The target is a bacterial DUF2958 domain-containing protein.

Target sequence: MKLLTDELIKTLPPLYSTENIKDPLIQCKFFTPDSSWSWYVLEFDKTNEIFFGYVCGLERELGYFSLEELESVKGQLGLAVERDTSFKPTKLSVIKKEHQ

Starting nanobody (VHH), numbered sequentially along the chain: EVQLVESGGGLVQAGGSLRLFCAASGFHFVIYVHAWLRQAPGKRREWVADIRFNGDYVYADSVKDRFTISRDNAKNTVSLQMNSLKPEDTAIYFCARAELPRTGEDISRVEAYPYWGQGTQVTVSS

The predicted pose of the binder on its target:
């Protein structure tokens, strides 16, 4: 599946734009359908296709990741990363609580 | 596996020029800040320059206007053009990386770079 829509590319906040927001809004979610990894996007750089967001894998932490990196990921059954099409913009604090 | 491999070192006369190269593999090159560090004989490792995905760069005062850092995201390489070389530039030069900082984080220092290569020797004769 296409991880980014044209709409997302146009509307995602640029890199660094949420730095001064205490509880910023997660805009979209990517996940492995056959493992337990999730990527919650706060910011995106269109030119270099770099995200900043909350990464839930072996650890749960804020970090950078790229579209190319996501497109290369395969889970335990060899399945690719998908976008959660039912995900609605959600406060980072709510997401953190859900992964406790 | 993560690898940073430096090349281009050698012996050069004072006033000369040299270009170092760093080939990166095993990680997604663009999401990192890349740097050159150096260690002169009997001295501590020091930060020389860093460069970000968008081409923004910072130099140590001691090399400003003489050295130029550059990166090629398509080839996963970092370069350091060193002009007007001095004997005090004699050192082992290391290619290093750190995660992209948020605004206000100071990464123009050696402690910010937890991963670096084997290094390449630069010797500037007087």
């Amino acid at each position: 599946m296409k991880l980014l829509t044209d709409e997302l590319i146009k509307t995602l906040p640029p890199l660094y734009s949420t730095e001064n927001i205490k509880d910023p809004l997660i805009q979209c979610k990517f996940f492995t359908p056959d493992s337990s990894w999730s990527w919650y996007v706060l910011e995106f750089d269109k030119t270099n296709e770099i995200f900043f967001g909350y990464v839930c894998g072996l650890e749960r932490e804020l970090g950078y990741f790229s579209l190319e990196e996501l497109e290369s990921v395969k889970g335990q059954l060899g399945l690719a990363v998908e976008r959660d099409t039912s995900f609605k913009p959600t406060k980072l604090s709510v997401i953190k609580k859900e992964h406790q | 596996e993560v690898q940073l491999v430096e090349s281009g070192g050698g012996l050069v006369q004072a006033g000369g020029s040299l270009r170092l190269f760093c080939a990166a593999s095993g990680f997604h090159f663009v999401i990192y800040v890349h740097a050159w560090l150096r260690q002169a004989p009997g001295k501590r490792r020091e930060w020389v320059a860093d460069i970000r995905f968008n081409g923004d760069y910072v130099y140590a005062d001691s090399v400003k206007d003489r050295f130029t850092i550059s990166r090629d995201n398509a080839k996963n390489t970092v370069s350091l053009q060193m002009n007007s070389l001095k004997p005090e530039d004699t050192a082992i030069y290391f290619c290093a990386r750190a995660e992209l900082p948020r605004t206000g984080e100071d990464i123009s220092r050696v402690e910010a770079y937890p991963y670096w290569g084997q290094g390449t020797q630069v010797t500037v004769s007087s």

All structures here are computed rather than measured, and every verdict on binding is a prediction drawn from a modeled interface.

Round 1 makes three swaps in the binder, I31->L, F53->E and R102->E, and scores far below the starting design, which remains the parent sequence. In the parent, I31 rests on target I50, Y64 and F65, F53 covers target L15, N48 and I50, and R102 forms salt bridges with target E19 and E43. The variant cannot be placed reliably. Glutamates facing a hydrophobic patch and an acidic one are likely liabilities, though the swaps are not tested separately.

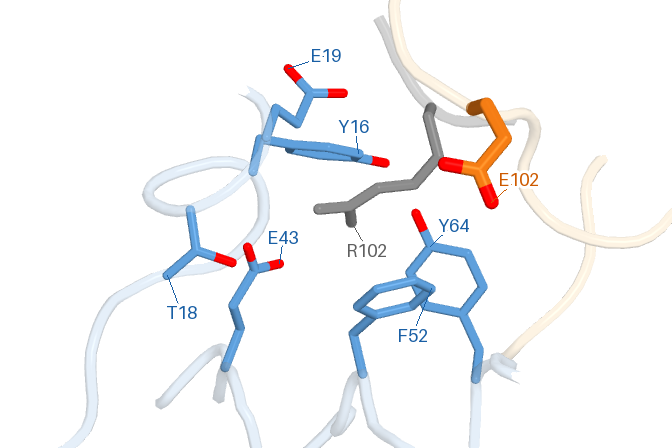
R102->E laid onto the parent's pose, with the old side chain gray, the new one orange and target residues, including E19, E43 and Y64, blue. The close-ups each come from a single predicted structure, whose polar contacts are dashed; the description keeps to bonds found in a majority of the models.

Round 2 tries L100->F in CDR3, which scores below the parent sequence. The leucine lies against target Y64, while the phenylalanine variant has no dependable pose. Both side chains are hydrophobic, so the trouble may be the size and rigidity of the ring.

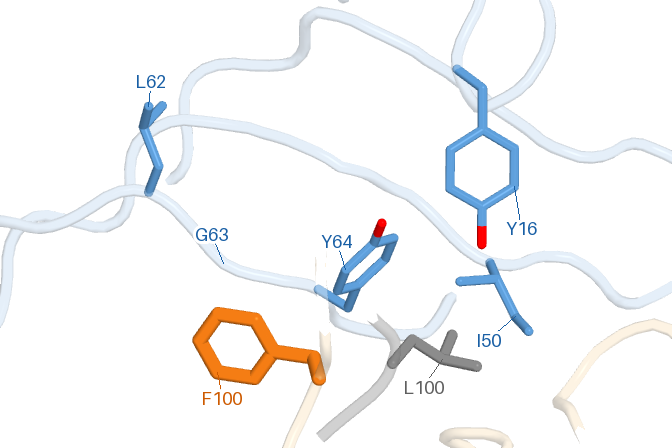
L100->F on the parent's pose, near target Y16, I50 and Y64.

In round 3, L100->F, P101->I and R102->L together score far below the parent. These positions all meet target Y64 in the parent: L100 by packing, P101 by a backbone hydrogen bond, and R102 by both packing and a hydrogen bond. The new contacts are uncertain, but leucine cannot make arginine's salt bridges, and removing proline may loosen the loop.

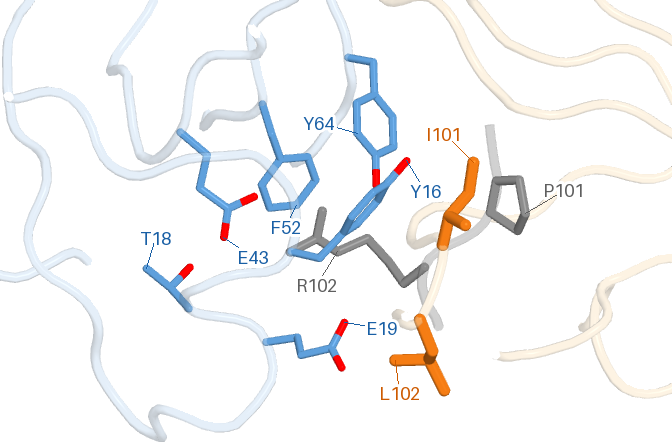
R102->L and P101->I with target Y16, E19, E43, F52 and Y64.

Round 4 combines H28->P, T103->P and I107->L, and the result falls far below the parent. Binder H28 only grazes target S66 and E69, and I107 has no lasting contact, whereas T103 hydrogen-bonds to target E19 through backbone and side chain. Proline has neither an amide hydrogen nor a hydroxyl, which makes position 103 a reasonable suspect, although there is no trustworthy pose to check.

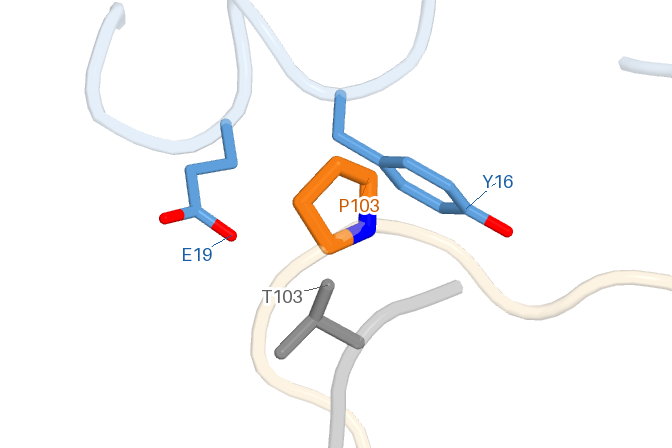
T103->P beside target Y16 and E19.

Round 5 makes the single CDR1 swap H28->L and scores far below the parent. Histidine sits at the rim of the interface, brushing target S66 and E69; with leucine, the complex is no longer modeled with confidence. A greasy side chain may suit this polar edge poorly, but such light contacts do not explain so large a drop.

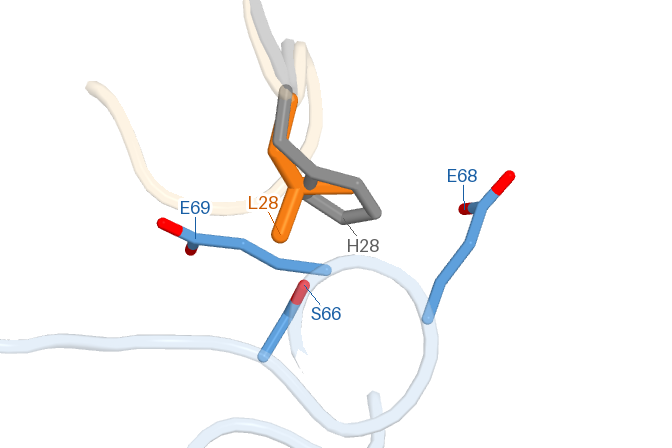
H28->L overlaid on the parent's pose, with target S66, E68 and E69.

With H28->P alone, round 8's neighbor in sequence space is not needed here; round 6 instead makes L100->D, which lands far below the parent. Leucine offers target Y64 a nonpolar surface, and the aspartate variant finds no settled placement. Burying a short, charged side chain against an aromatic ring is probably costly. Taken with round 2, this suggests that position 100 needs both hydrophobicity and a suitable shape.

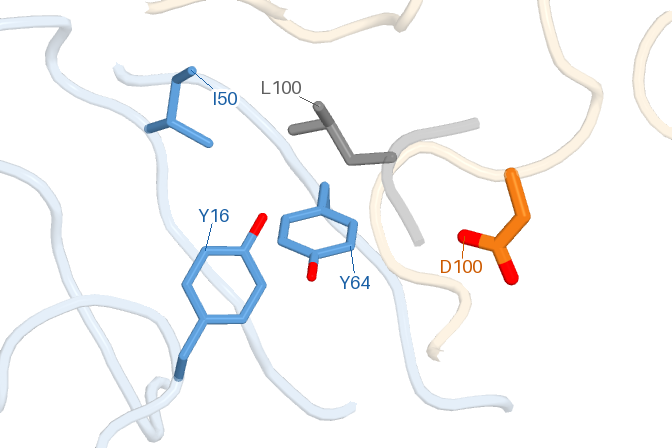
L100->D on the parent's pose, beside target Y16, I50 and Y64.

Round 7 pairs I31->W with F53->K and scores far below the parent sequence. The original residues, from CDR1 and CDR2, both press on target I50 and its neighbors. Tryptophan may be too bulky for the space isoleucine fills, and lysine brings charge to a largely nonpolar patch. The variant's pose is uncertain, and either swap could be responsible.

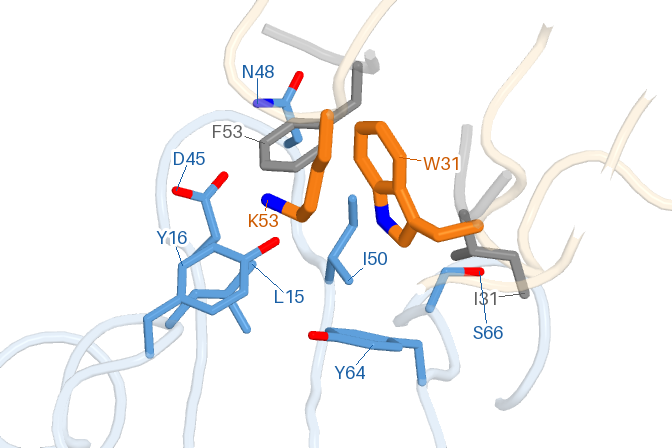
I31->W and F53->K laid onto the parent's pose, with target L15, N48, I50 and Y64.

Round 8 tests H28->P by itself, and it scores above the parent. Where histidine only skims target S66 and E69, proline packs against E69. Since leucine fares badly here, the gain probably comes from proline's compact ring or its restraint of the CDR1 backbone, rather than from hydrophobicity alone. The loss in round 4 now points to that round's other swaps. P28 is carried forward in the parent sequence.

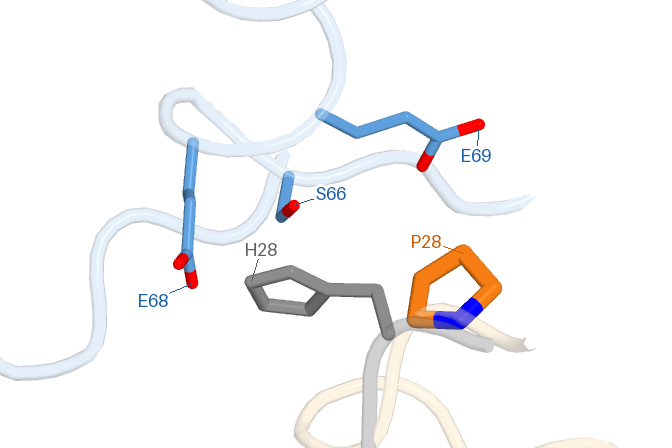
H28->P next to target S66, E68 and E69.

In round 9, the CDR3 swap E99->R scores far below the new parent. E99 has no steady contact with the target, yet reversing its charge leaves the binder without a reliable pose. The contacts do not explain this; an effect on the shape of CDR3 is one possibility.

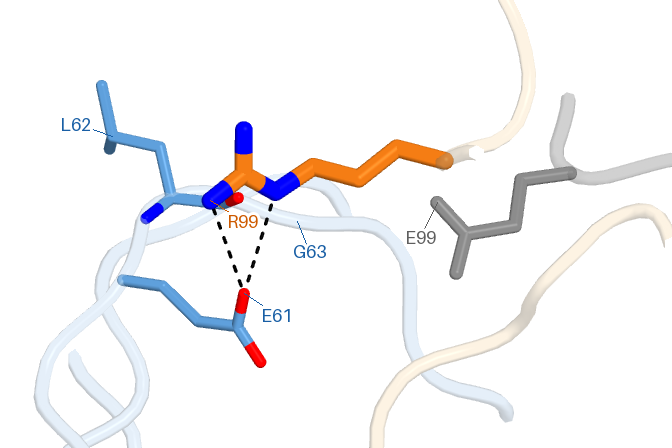
E99->R with target E61, L62 and G63.

Round 10 changes CDR2 with Y57->A and V58->N, and the pair scores above the parent. Neither position engages the target consistently, before or after. The benefit is presumably indirect and cannot be assigned to one swap. Both A57 and N58 join the parent sequence.

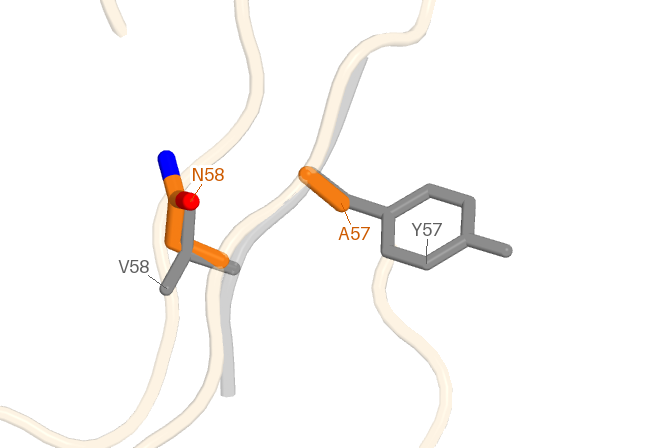
Y57->A and V58->N, with no target residue close enough to draw.

Round 11 brings together H34->M, E99->R and T103->R, and comes out about level with the parent, which is kept. Binder positions 34 and 99 stay out of steady contact. At 103, threonine's hydrogen bonds to target E19 give way to an arginine salt bridge with E19 and packing against Y16 and E19. Meanwhile binder I31 loses a contact with target S66 that the current parent has. The penalty seen for E99->R alone seems to be offset in this company.

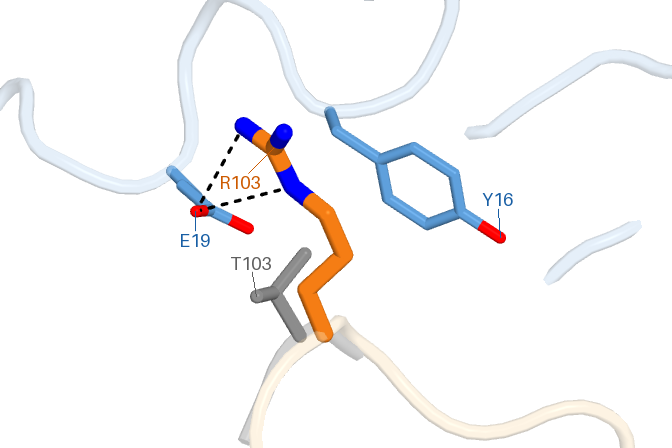
T103->R alongside target Y16 and E19.

Round 12 makes three conservative swaps, V30->I, I31->L and F53->L, which score below the parent. Binder I30 still meets target I50, but L31 loses target S66 while keeping I50, Y64 and F65, and L53 holds target N48 and I50 without reaching L15. Binder P28 also comes away from target E69. All the new side chains are hydrophobic, so the loss suggests that this surface is sensitive to shape and reach.

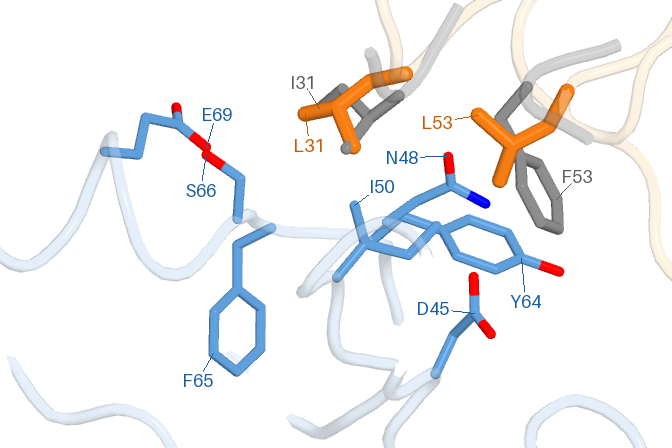
I31->L and F53->L among target N48, I50, Y64, F65 and S66.

Round 13 applies E99->R alone to the parent that now carries A57 and N58, and it scores far below that parent. Neither glutamate nor arginine holds a target contact, and the only contact lost is between binder I31 and target S66. Round 11 loses that too without falling, so it is not a sufficient explanation.

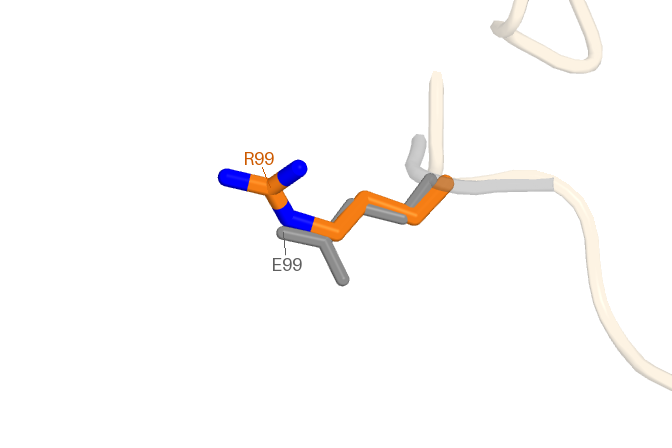
E99->R, with no target residue near enough to be shown.

In round 14, I31->L with T103->R scores below the parent sequence. Leucine again keeps target I50, Y64 and F65 but misses S66. Arginine leans on target Y16 and retains the backbone hydrogen bond to E19, but threonine's other hydrogen bond is gone and no salt bridge replaces it. Either change could account for the decline.

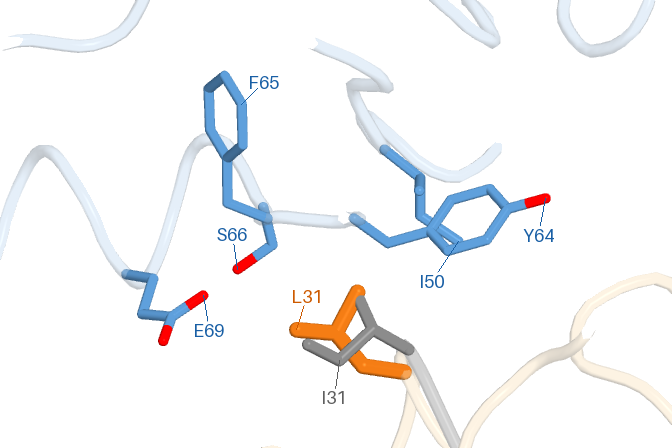
I31->L facing target I50, Y64, F65 and S66.

Round 15 swaps V30->N and ends up far below the parent. Valine sits against target I50, whereas asparagine makes only glancing contact with target N48, I50, S66 and E68. This single swap isolates the position: a polar amide appears unable to replace a small hydrophobic contact, even with possible hydrogen-bond partners nearby.

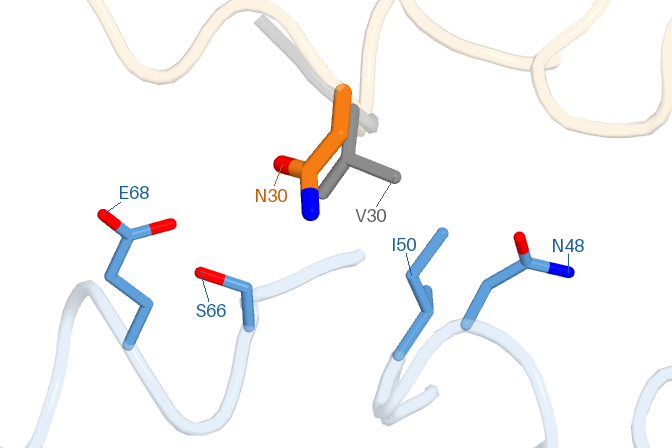
V30->N with target N48, I50, S66 and E68.

Round 16 introduces R102->L and T103->Q, scoring far below the parent. Binder R102 lies among target Y16, F52 and Y64 while pairing with E19 and E43, and T103 reinforces the hold on E19. The variant has no convincing placement. Leucine could mimic some of arginine's nonpolar stem but none of its charge, and glutamine may be too long to reproduce threonine's bonds.

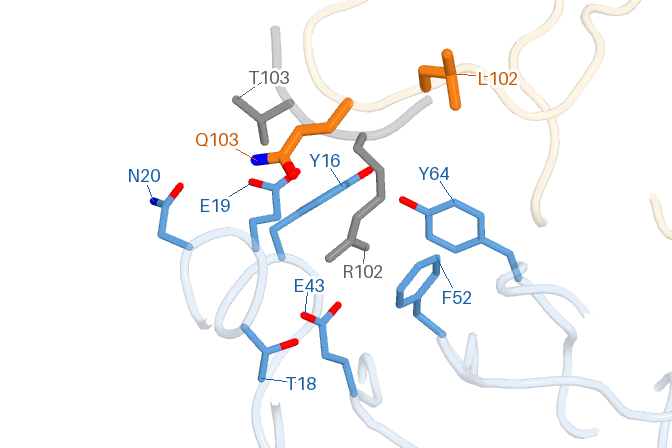
R102->L and T103->Q on the parent's pose, with target Y16, E19, E43, F52 and Y64.

For round 17, the swaps are V33->T, T103->R and R109->N, and the variant scores far below the parent. R103 touches target Y16, keeps the backbone hydrogen bond to E19 and adds a salt bridge to it. Binder positions 33 and 109 have no regular target contact in either form. The contacts leave the drop unexplained, and show that a new salt bridge does not guarantee a better design.

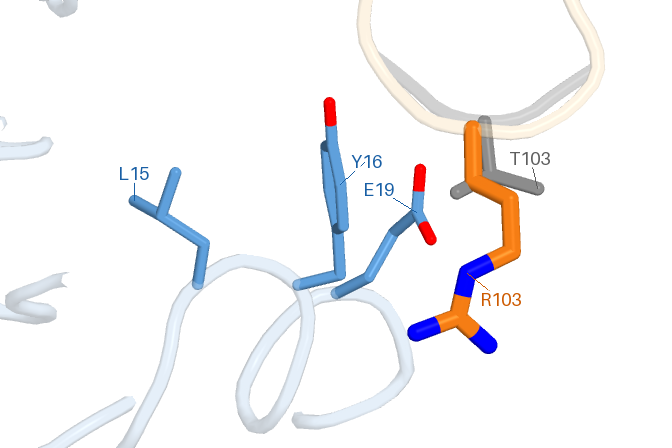
T103->R near target L15, Y16 and E19.

Round 18 combines H34->M, E99->R and E111->D, and scores above the parent sequence. None of these positions makes steady contact with the target before or after. Elsewhere, binder T103 gains packing against target Y16 and E19, while I31 lets go of target S66, which suggests that the loops settle differently. M34 is present both times R99 is tolerated, so it may accommodate the arginine, but no variant isolates that effect. All three swaps are carried forward.

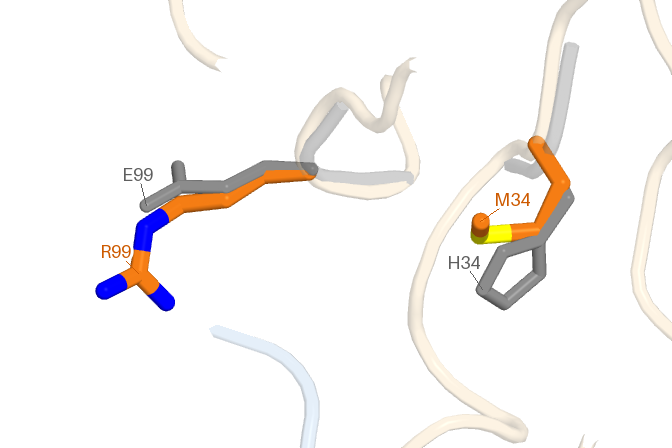
E99->R and H34->M, with no target residue within drawing range.

Round 19 tries R102->H, which scores far below the updated parent. Arginine's packing, its hydrogen bond to target Y64 and its salt bridges to target E19 and E43 give way to an uncertain pose. Histidine is shorter and mostly uncharged at neutral pH, so it probably cannot span the site or satisfy the glutamates. This is the cleanest evidence that R102 itself matters.

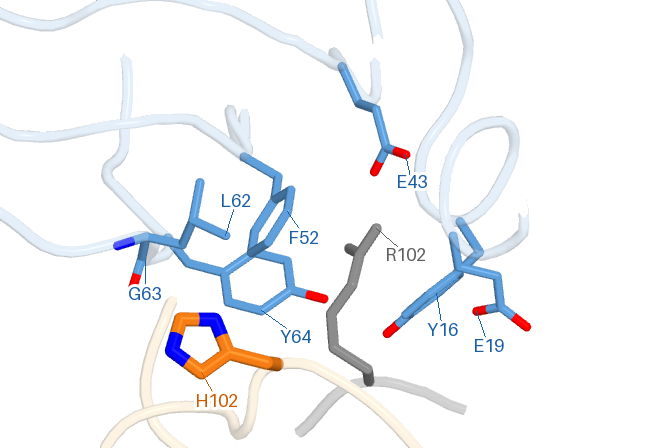
R102->H amid target Y16, E19, E43, F52 and Y64.

The best design overall comes from round 18 and carries H28->P, H34->M, Y57->A, V58->N, E99->R and E111->D. Its predicted binding is far above that of the start, and its interface is modeled with confidence.

Final sequence: EVQLVESGGGLVQAGGSLRLFCAASGFPFVIYVMAWLRQAPGKRREWVADIRFNGDANYADSVKDRFTISRDNAKNTVSLQMNSLKPEDTAIYFCARARLPRTGEDISRVDAYPYWGQGTQVTVSS

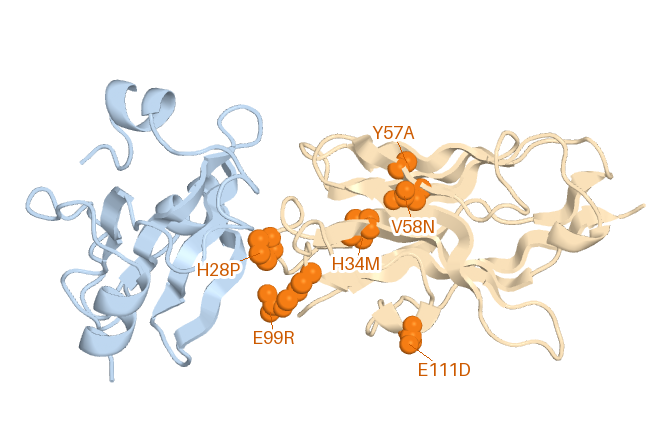
The whole final complex, with the target pale blue, the binder pale orange and the side chains that differ from the start as orange spheres.

The predictions favor a binder that serves both an acidic, aromatic site and a hydrophobic patch on this target. At the first, binder R102 supplies a long, positive side chain that pairs with target E19 and E43 and lies against Y16, F52 and Y64. Around it, the preferred residues are an aliphatic L100 on target Y64, P101 with its backbone bond to the same tyrosine, and a small, hydrogen-bonding T103 at target E19. On the patch around target I50, the models favor beta-branched V30 and I31 with aromatic F53 in the binder, and a compact P28 at the rim by target E69.

The predictions disfavor replacing R102, putting polar or charged groups on the hydrophobic contacts, adding a ring at binder position 100 or placing leucine at 28. Positions outside the interface matter as well and are best judged in combination: A57 and N58 are favored as a pair, and R99 is favored alongside M34 and D111 but should be avoided as a lone swap.